Reshaping an antibody against a mycobacterial cupin

The starting design is an antibody Fv modelled against a cupin type-2 domain-containing protein from Mycobacterium. Nothing was measured in a laboratory: both the structures and the effects of substitutions are computer predictions.

Target sequence: MFVSNAREAEPFVAADLSEIRLLVDRATMGIASVSLAHATVAAGAETMWHRLDDTDEIYFVLSGRGLISVGDESRMVGRGDTVWIPAGTPQKIQNVGPGPLAFLCACGPAYVPECDQRVVP

Starting design: VH: EVQLVQSGAEVKKPGASVKVSCKASGYTFTDHYIHWVRQAPGQGLEWIGGIYPGNGRTKYRQKFQGRVTMTADTSTSTVYMELSSLRSEDTAVYYCARIDWKIGPGYTFSGFAVWGQGTLVTVSS VL: DVQVTQSPSSLSASVGDRVTITCRSSQSLLWSINIILLSWYLHKPGKAPQLLIYEASKLQSGVPDRFSGSGSGTDFTLTISSLQPEDFATYYCMQNVTKPYTFGQGTKVEIK

A model of the two together, with the target as the first chain:
């Protein structure tokens, strides 16, 4: 059994400009089938448009309010909302609330940088 | 130690197909894309495409679309590149290559740090 | 597609000279806030290409520190501070910010 805690993970800025803490990843657990990260987007900030080729992504919103865009569709999301972002689909999330937007990011297969493509919608 | 070892030289006639192998070792095969790059005599380096062995998905440069097929065999940690309808201008050295990266604090995303030794494919009548 | 163009196509230099090669891209190569996906390679006949510089300015492990890279946005430079006999080769830049990945046309460095 392996246990990790988001508060103990060292944060870094991901390609899409969100602040990321790795919870389950290839490097620390040797897991290729799935990864999980904790993401934060500051008030007034947003992620860059990107797509993850070859991996599905799921967001689970922990706190805050966001405007999520998946392909041509957009929707307001908040605590408890779950969003499936199919592999290869452009995505962006904007923090539209007064405080931090926090959510979990699950990827299947586990995230690799080469699948993360910057896009211009 | 990360290594990519390719199959040997091939001689083919125009219109035939060639299948070149690239055996990977020293890392988790399904973690990294494997890319193919060629150099024709007197020409520069040219990216052909790549494959992600984790799910078998491929991306090809448009000029090769329809003539190239890349596959991965996870049981042998081997990638194959097949090029069909060969022409004399397909004579080249073909390399497989892999990008290095690290996720997390101190994040890195390199270029092609690891290369196979190259496979000469000669297309002549 | 992102185009990358090298200059010059060839040059002649003596051992000990400072050599500068440029690479220009048709688009920004910024992948993340601090990560620029441009790399430089050395290629000799009969050998696989060798990575010298990645992320525009980072020296690959095992590469001598006479090699350096600089630049941002669309304009990049490889510098060899003091050319050595083993540096006679063809040099390539490459972008891997988006597929298809693309190489410059190459710069042949001849020792004279």
């Amino acid at each position: 059994m392996f246990v990790s805690n988001a508060r103990e993970a060292e944060p870094f800025v991901a390609a899409d400009l969100s602040e990321i803490r790795l919870l389950v990843d290839r490097a620390t657990m040797g897991i290729a089938s799935v990864s999980l990260a904790h993401a934060t987007v500051a008030a007034g900030a947003e992620t860059m448009w990107h797509r993850l080729d070859d991996t599905d992504e799921i967001y689970f919103v922990l706190s805050g309010r966001g405007l999520i865009s998946v392909g041509d569709e957009s929707r307001m999301v908040g605590r408890g909302d779950t969003v499936w972002i199919p592999a290869g689909t452009p995505q962006k999330i904007q923090n539209v609330g007064p405080g931090p937007l926090a959510f979990l990011c699950a990827c299947g297969p586990a995230y690799v940088p080469e699948c993360d493509q910057r896009v211009v919608p | 130690e990360v290594q990519l070892v390719q199959s040997g030289a091939e001689v083919k006639k125009p219109g035939a197909s060639v299948k070149v192998s690239c055996k990977a070792s020293g890392y988790t095969f399904t973690d990294h894309y494997i890319h193919w790059v060629r150099q024709a005599p007197g020409q520069g380096l040219e990216w052909i495409g790549g494959i992600y062995p984790g799910n078998g998905r491929t991306k090809y440069r448009q000029k090769f679309q329809g003539r190239v097929t890349m596959t991965a065999d996870t049981s042998t940690s081997t990638v194959y590149m097949e090029l069909s309808s060969l022409r004399s201008e397909d004579t080249a050295v073909y390399y497989c290559a892999r990008i290095d990266w690290k996720i997390g604090p101190g994040y890195t995303f390199s270029g092609f740090a690891v290369w196979g030794q190259g496979t000469l494919v000669t297309v002549s009548s | 597609d992102v185009q990358v163009t090298q200059s010059p196509s060839s040059l002649s230099a003596s051992v000990g000279d400072r050599v500068t090669i440029t690479c220009r891209s048709s688009q920004s190569l910024l992948w993340s806030i601090n990560i620029i996906l441009l790399s430089w390679y050395l290629h000799k006949p009969g050998k696989a290409p060798q990575l010298l510089i990645y992320e525009a300015s980072k020296l690959q492990s095992g590469v001598p520190d006479r090699f350096s890279g600089s630049g941002s946005g669309t304009d990049f430079t490889l510098t060899i501070s003091s050319l050595q006999p083993e540096d006679f080769a063809t040099y390539y830049c490459m972008q891997n910010v988006t597929k298809p990945y693309t190489f410059g046309q190459g710069t042949k460095v001849e020792i004279k």

Residues are numbered sequentially along each chain. The antibody centres on a short target helix carrying Pro113 and Glu114. Hydrophobic side chains from CDR-H3 gather around it, and heavy-chain His35 hydrogen bonds to the glutamate. On the flanks, heavy-chain Asp31 and Arg57 form salt bridges with target Arg26 and Asp54, respectively, while CDR-L1 lies against target Ala15 and Asp116. Each variant is made from, and compared with, the best design so far, called the parent.

What happens on changing light-chain glutamine 27 to phenylalanine, in CDR-L1? The variant is expected to be a stronger binder and becomes the parent. The glutamine has no lasting partner, whereas the ring rests against target Arg118, Val120 and Pro121. Light-chain Val2 and Thr98 also reach target Val120, and light-chain Val97 pairs its backbone with that of target Arg118. Covering the target's largely nonpolar tail plausibly holds it against the antibody.

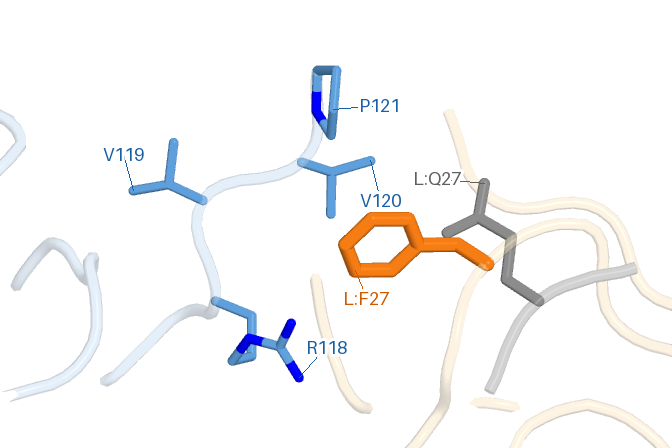
Light-chain glutamine 27 (gray) to phenylalanine (orange), with target Arg118, Val120 and Pro121 (blue). Dashes in these pictures mark polar contacts in a single prediction; the text goes by what most predictions agree on, which may be fewer bonds.

What about heavy-chain tryptophan 101 to tyrosine in CDR-H3, with light-chain threonine 98 to phenylalanine and lysine 99 to histidine in CDR-L3? The combination is predicted to diminish binding. The tyrosine no longer reaches target Val112, and the histidine lacks the lysine's hydrogen bond to the backbone of target Glu114, although the phenylalanine adds contact with target Arg118. No single substitution can be blamed.

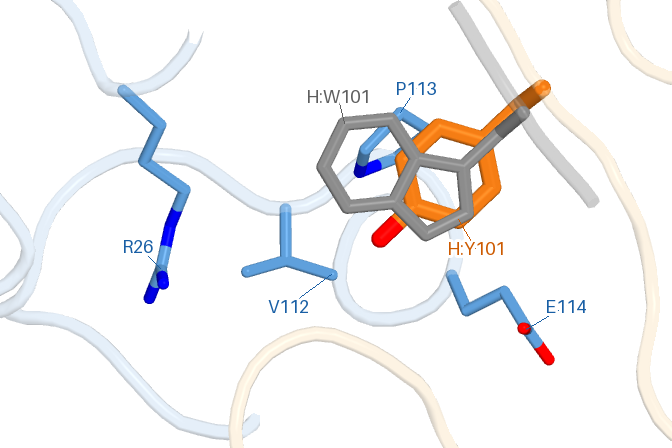
Heavy-chain tryptophan 101 to tyrosine, with target Arg26, Val112, Pro113 and Glu114.

How does a variant fare with heavy-chain aspartate 31 to leucine, arginine 57 to tyrosine and tryptophan 101 to lysine, one in each heavy-chain CDR? It is less likely to bind, by the model. Leucine still touches target Arg26 but cannot pair with its charge, and tyrosine stays against target Asp54. Lysine gives up the tryptophan's hold on target Val112, Pro113 and Glu114. Either the lost salt bridge or the lost aromatic cover could be responsible.

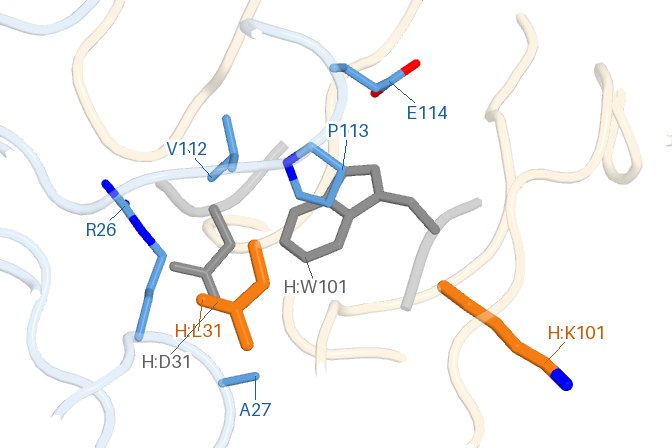
Heavy-chain tryptophan 101 to lysine and aspartate 31 to leucine, with target Arg26, Val112, Pro113 and Glu114.

What follows from heavy-chain tyrosine 52 to glutamate in CDR-H2, heavy-chain glycine 104 to isoleucine in CDR-H3 and light-chain tryptophan 31 to glutamate in CDR-L1? Together they are expected to reduce affinity. Heavy-chain position 52 lets go of target Arg26 and Val112, and light-chain position 31 leaves target Ala15 and Asp116 for Arg118. The isoleucine settles against target Leu22, apparently too little to make up for removing two aromatic side chains.

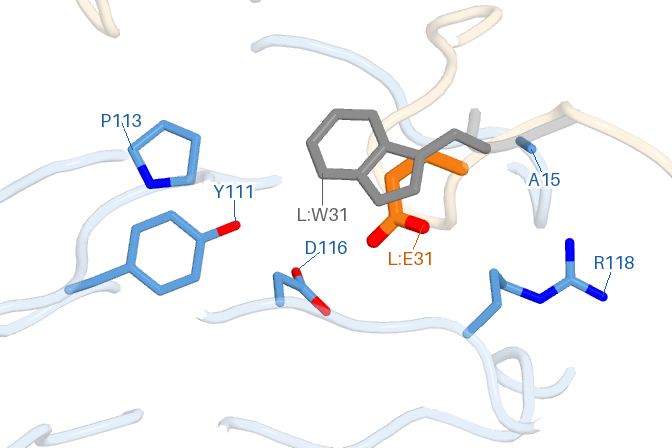
Light-chain tryptophan 31 to glutamate, with target Ala15, Asp116 and Arg118.

And heavy-chain tyrosine 33 to proline in CDR-H1, with heavy-chain tyrosine 52 to isoleucine and light-chain lysine 99 to valine? This variant is expected to be a far weaker binder. It cannot be placed reliably on the target, so its contacts are unknown. In the parent, these side chains hydrogen bond to target Asp54, Arg26 and the Glu114 backbone, respectively. None of the new side chains can do so, and proline may also distort its loop.

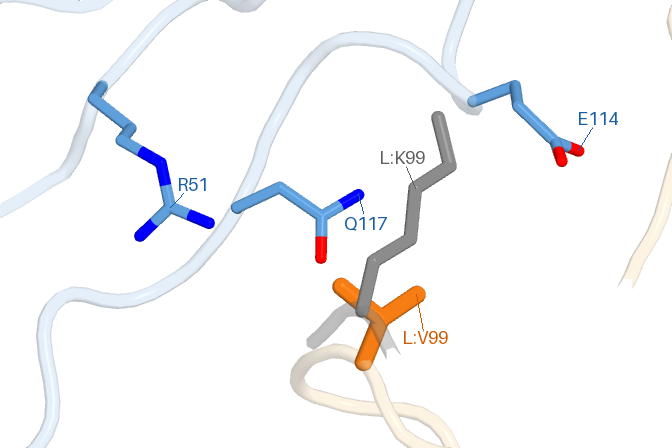
Light-chain lysine 99 to valine, with target Arg51, Glu114 and Gln117.

What does light-chain threonine 98 to tyrosine do alone? It is predicted to be deleterious. Tyrosine touches target Val120 just as threonine does, but light-chain Val2 loses that same valine and light-chain Phe27 loses target Arg118. The ring may crowd its neighbours, which would also fit the earlier variant with phenylalanine here.

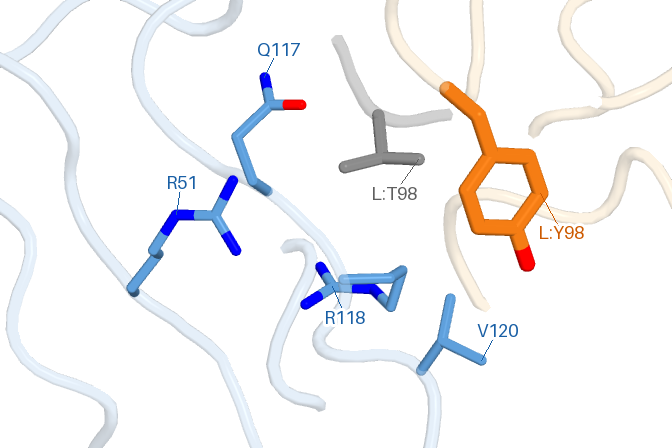
Light-chain threonine 98 to tyrosine, with target Arg118 and Val120.

How about light-chain serine 32 to tryptophan, in CDR-L1? This is predicted to boost binding and is carried forward. Serine offers only a hydrogen bond to the backbone of target Ala14. Tryptophan nestles among target Phe12, Ala14 and Ile20, hydrogen bonds to Asp116 and pairs backbones with Ala15. Neighbouring contacts shift, with light-chain Leu30 reaching target Met48. An indole seems well suited to this nonpolar patch with an acidic edge.

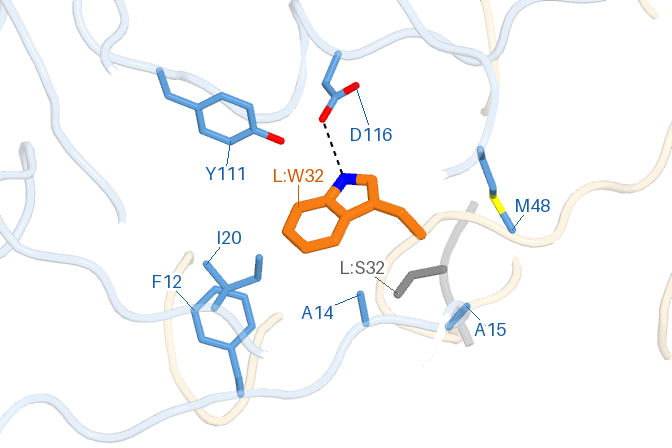
Light-chain serine 32 to tryptophan, with target Phe12, Ala14, Ala15, Ile20 and Asp116.

What comes of light-chain lysine 99 to arginine? It is predicted to be neutral, so the parent stays. Arginine keeps the lysine's hydrogen bonds to target Glu114 and Gln117 and adds a salt bridge to Asp53. The contacts do not explain why that addition brings no gain.

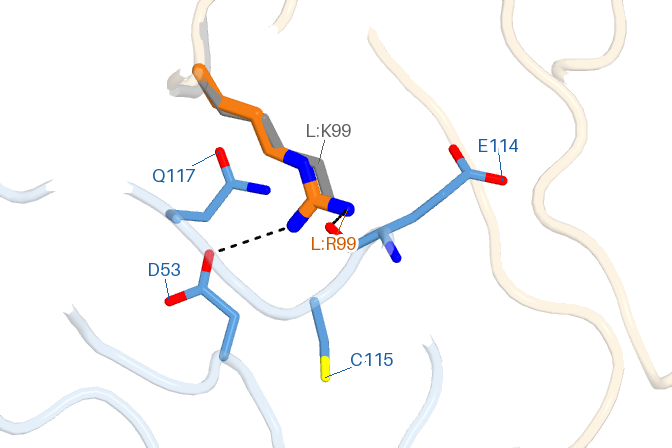
Light-chain lysine 99 to arginine, with target Asp53, Glu114 and Gln117.

What does heavy-chain tryptophan 101 to tyrosine do by itself? Affinity is expected to stay about the same, and the tryptophan is retained. The smaller ring loses target Val112 and Glu114 but remains against Pro113, suggesting that covering the proline is the main job here. It also hints that the light-chain substitutions caused the earlier setback involving this tyrosine, though the parent has since changed.

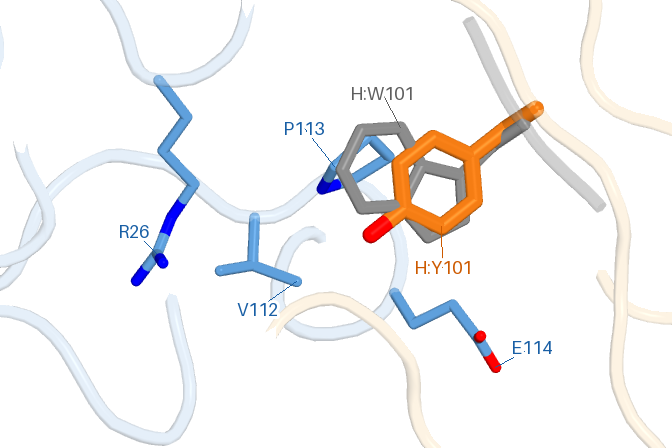
Heavy-chain tryptophan 101 to tyrosine, with target Val112, Pro113 and Glu114.

What if heavy-chain tyrosine 33, heavy-chain glycine 104 and light-chain lysine 99 all change to arginine? The variant is more likely to bind, by the model, and becomes the parent. Heavy-chain Arg33 replaces a hydrogen bond to target Asp54 with a salt bridge. Where glycine only grazes the surface, heavy-chain Arg104 lies along target Leu22 and Ala27, pairs with Asp25 and hydrogen bonds to Thr28. Light-chain Arg99 forms salt bridges with target Asp53, Asp54 and Glu114. Matching these acidic patches probably helps. Since the light-chain substitution is neutral alone, the gain likely needs at least one of the heavy-chain arginines.

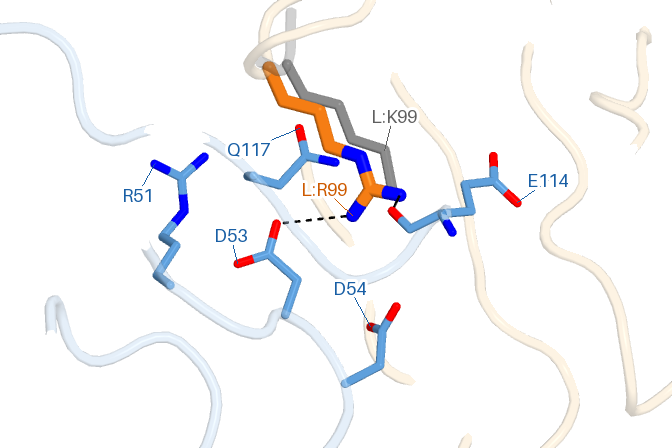
Light-chain lysine 99 to arginine, with target Asp53, Asp54, Glu114 and Gln117.

Where does light-chain leucine 30 to aspartate, in CDR-L1, lead? The variant is about as likely to bind as the parent, by the model, and is not kept. Contact with target Met48 disappears, but the residue's backbone hydrogen bond to target Arg118 survives. The leucine side chain appears to contribute little.

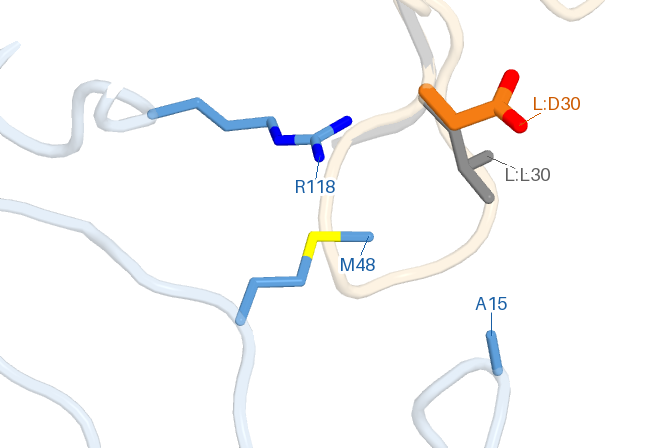
Light-chain leucine 30 to aspartate, with target Ala15, Met48 and Arg118.

What about heavy-chain glycine 54 to tyrosine, in CDR-H2? It is expected to enhance affinity, giving a new parent. Glycine makes no consistent contact, while the ring reaches target Ala32 and Pro109. Heavy-chain Arg33 also gains target Cys115 and the Asp53 backbone. The newly covered nonpolar surface seems to outweigh polar losses elsewhere, including the hydrogen bond from heavy-chain Tyr52 to target Arg26 and the salt bridge from light-chain Arg99 to target Asp54.

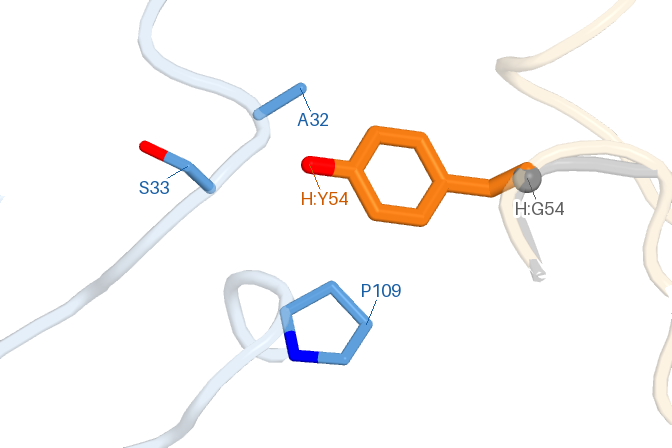
Heavy-chain glycine 54 to tyrosine, with target Ala32, Ser33 and Pro109.

How does light-chain arginine 99 to tyrosine turn out? It is predicted to diminish binding. Tyrosine touches target Asp53 and Gln117, but the salt bridges to Asp53 and Glu114 vanish, along with the hydrogen bond to the Glu114 backbone. A long, positive side chain seems preferred, consistent with lysine and arginine faring alike and with the setbacks of the variants carrying histidine or valine.

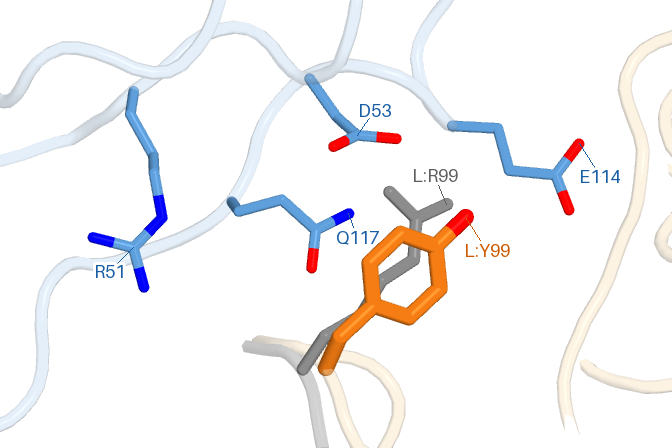
Light-chain arginine 99 to tyrosine, with target Asp53, Glu114 and Gln117.

What results from heavy-chain tryptophan 101 to valine and phenylalanine 109 to isoleucine, both in CDR-H3, plus light-chain tryptophan 31 to tyrosine? This variant is expected to be a weaker binder. Valine only brushes the target helix, and isoleucine keeps target Pro113 but loses Glu114. The tyrosine stays against target Asp116, trading its hydrogen bond there for bonds to Tyr111 and the Pro113 backbone. Thinner cover over the helix is a plausible cause, though the substitutions are not tested separately.

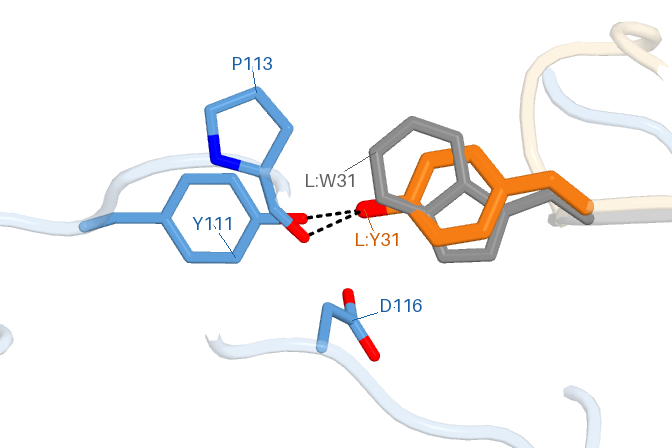
Light-chain tryptophan 31 to tyrosine, with target Tyr111, Pro113 and Asp116.

And heavy-chain isoleucine 99 to phenylalanine and phenylalanine 109 to leucine in CDR-H3, with light-chain serine 28 to asparagine in CDR-L1? The set is predicted to be neutral and is not carried forward. Both heavy-chain positions stay against target Glu114, and the leucine also keeps Pro113. The asparagine's backbone hydrogen bonds to target Arg118, which the serine hardly reaches. These heavy-chain sites seem to accept other hydrophobic shapes that preserve their contacts.

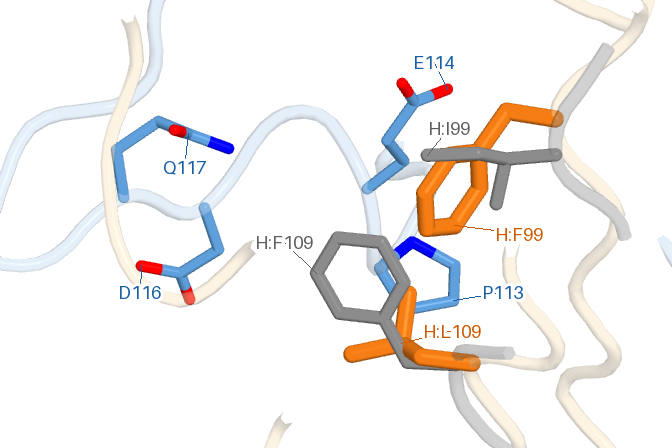
Heavy-chain phenylalanine 109 to leucine and isoleucine 99 to phenylalanine, with target Pro113 and Glu114.

The best design overall carries light-chain Phe27, Trp32 and Arg99 with heavy-chain Arg33, Tyr54 and Arg104. It is expected to be a far stronger binder than the starting design, and its interface is predicted with confidence.

Final design: VH: EVQLVQSGAEVKKPGASVKVSCKASGYTFTDHRIHWVRQAPGQGLEWIGGIYPYNGRTKYRQKFQGRVTMTADTSTSTVYMELSSLRSEDTAVYYCARIDWKIRPGYTFSGFAVWGQGTLVTVSS VL: DVQVTQSPSSLSASVGDRVTITCRSSFSLLWWINIILLSWYLHKPGKAPQLLIYEASKLQSGVPDRFSGSGSGTDFTLTISSLQPEDFATYYCMQNVTRPYTFGQGTKVEIK

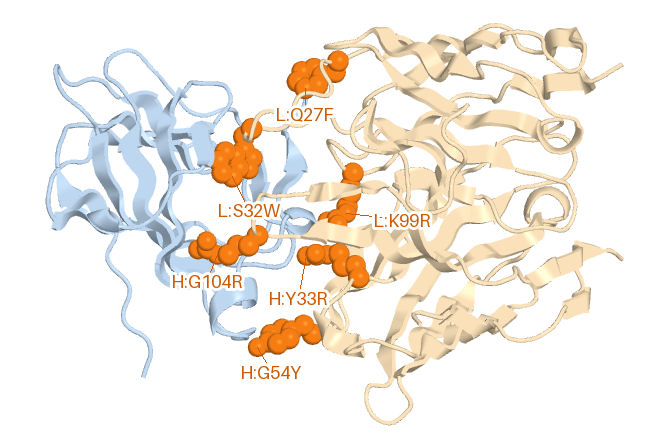
The final complex, with the target pale blue, the antibody pale orange and the side chains that differ from the start as orange spheres.

So what does this target want from a binder? The predictions favor hydrophobic cover over target Pro113 and Glu114, with an aromatic ring at heavy-chain 101, sizeable nonpolar residues at heavy-chain 99 and 109, and light-chain Trp31 retained. Around that core, they favor rings that reach uncovered nonpolar patches: light-chain 27 at target Val120 and Pro121, light-chain 32 at target Ala14 and Ile20, and heavy-chain 54 at target Ala32 and Pro109. They also favor positive charge facing target Asp25, Asp53, Asp54 and Glu114, supplied jointly by arginines at heavy-chain 33 and 104 and light-chain 99. They argue against a bulky ring at light-chain 98, losing the charge at light-chain 99, and combinations that strip aromatic or hydrogen-bonding side chains from the existing interface.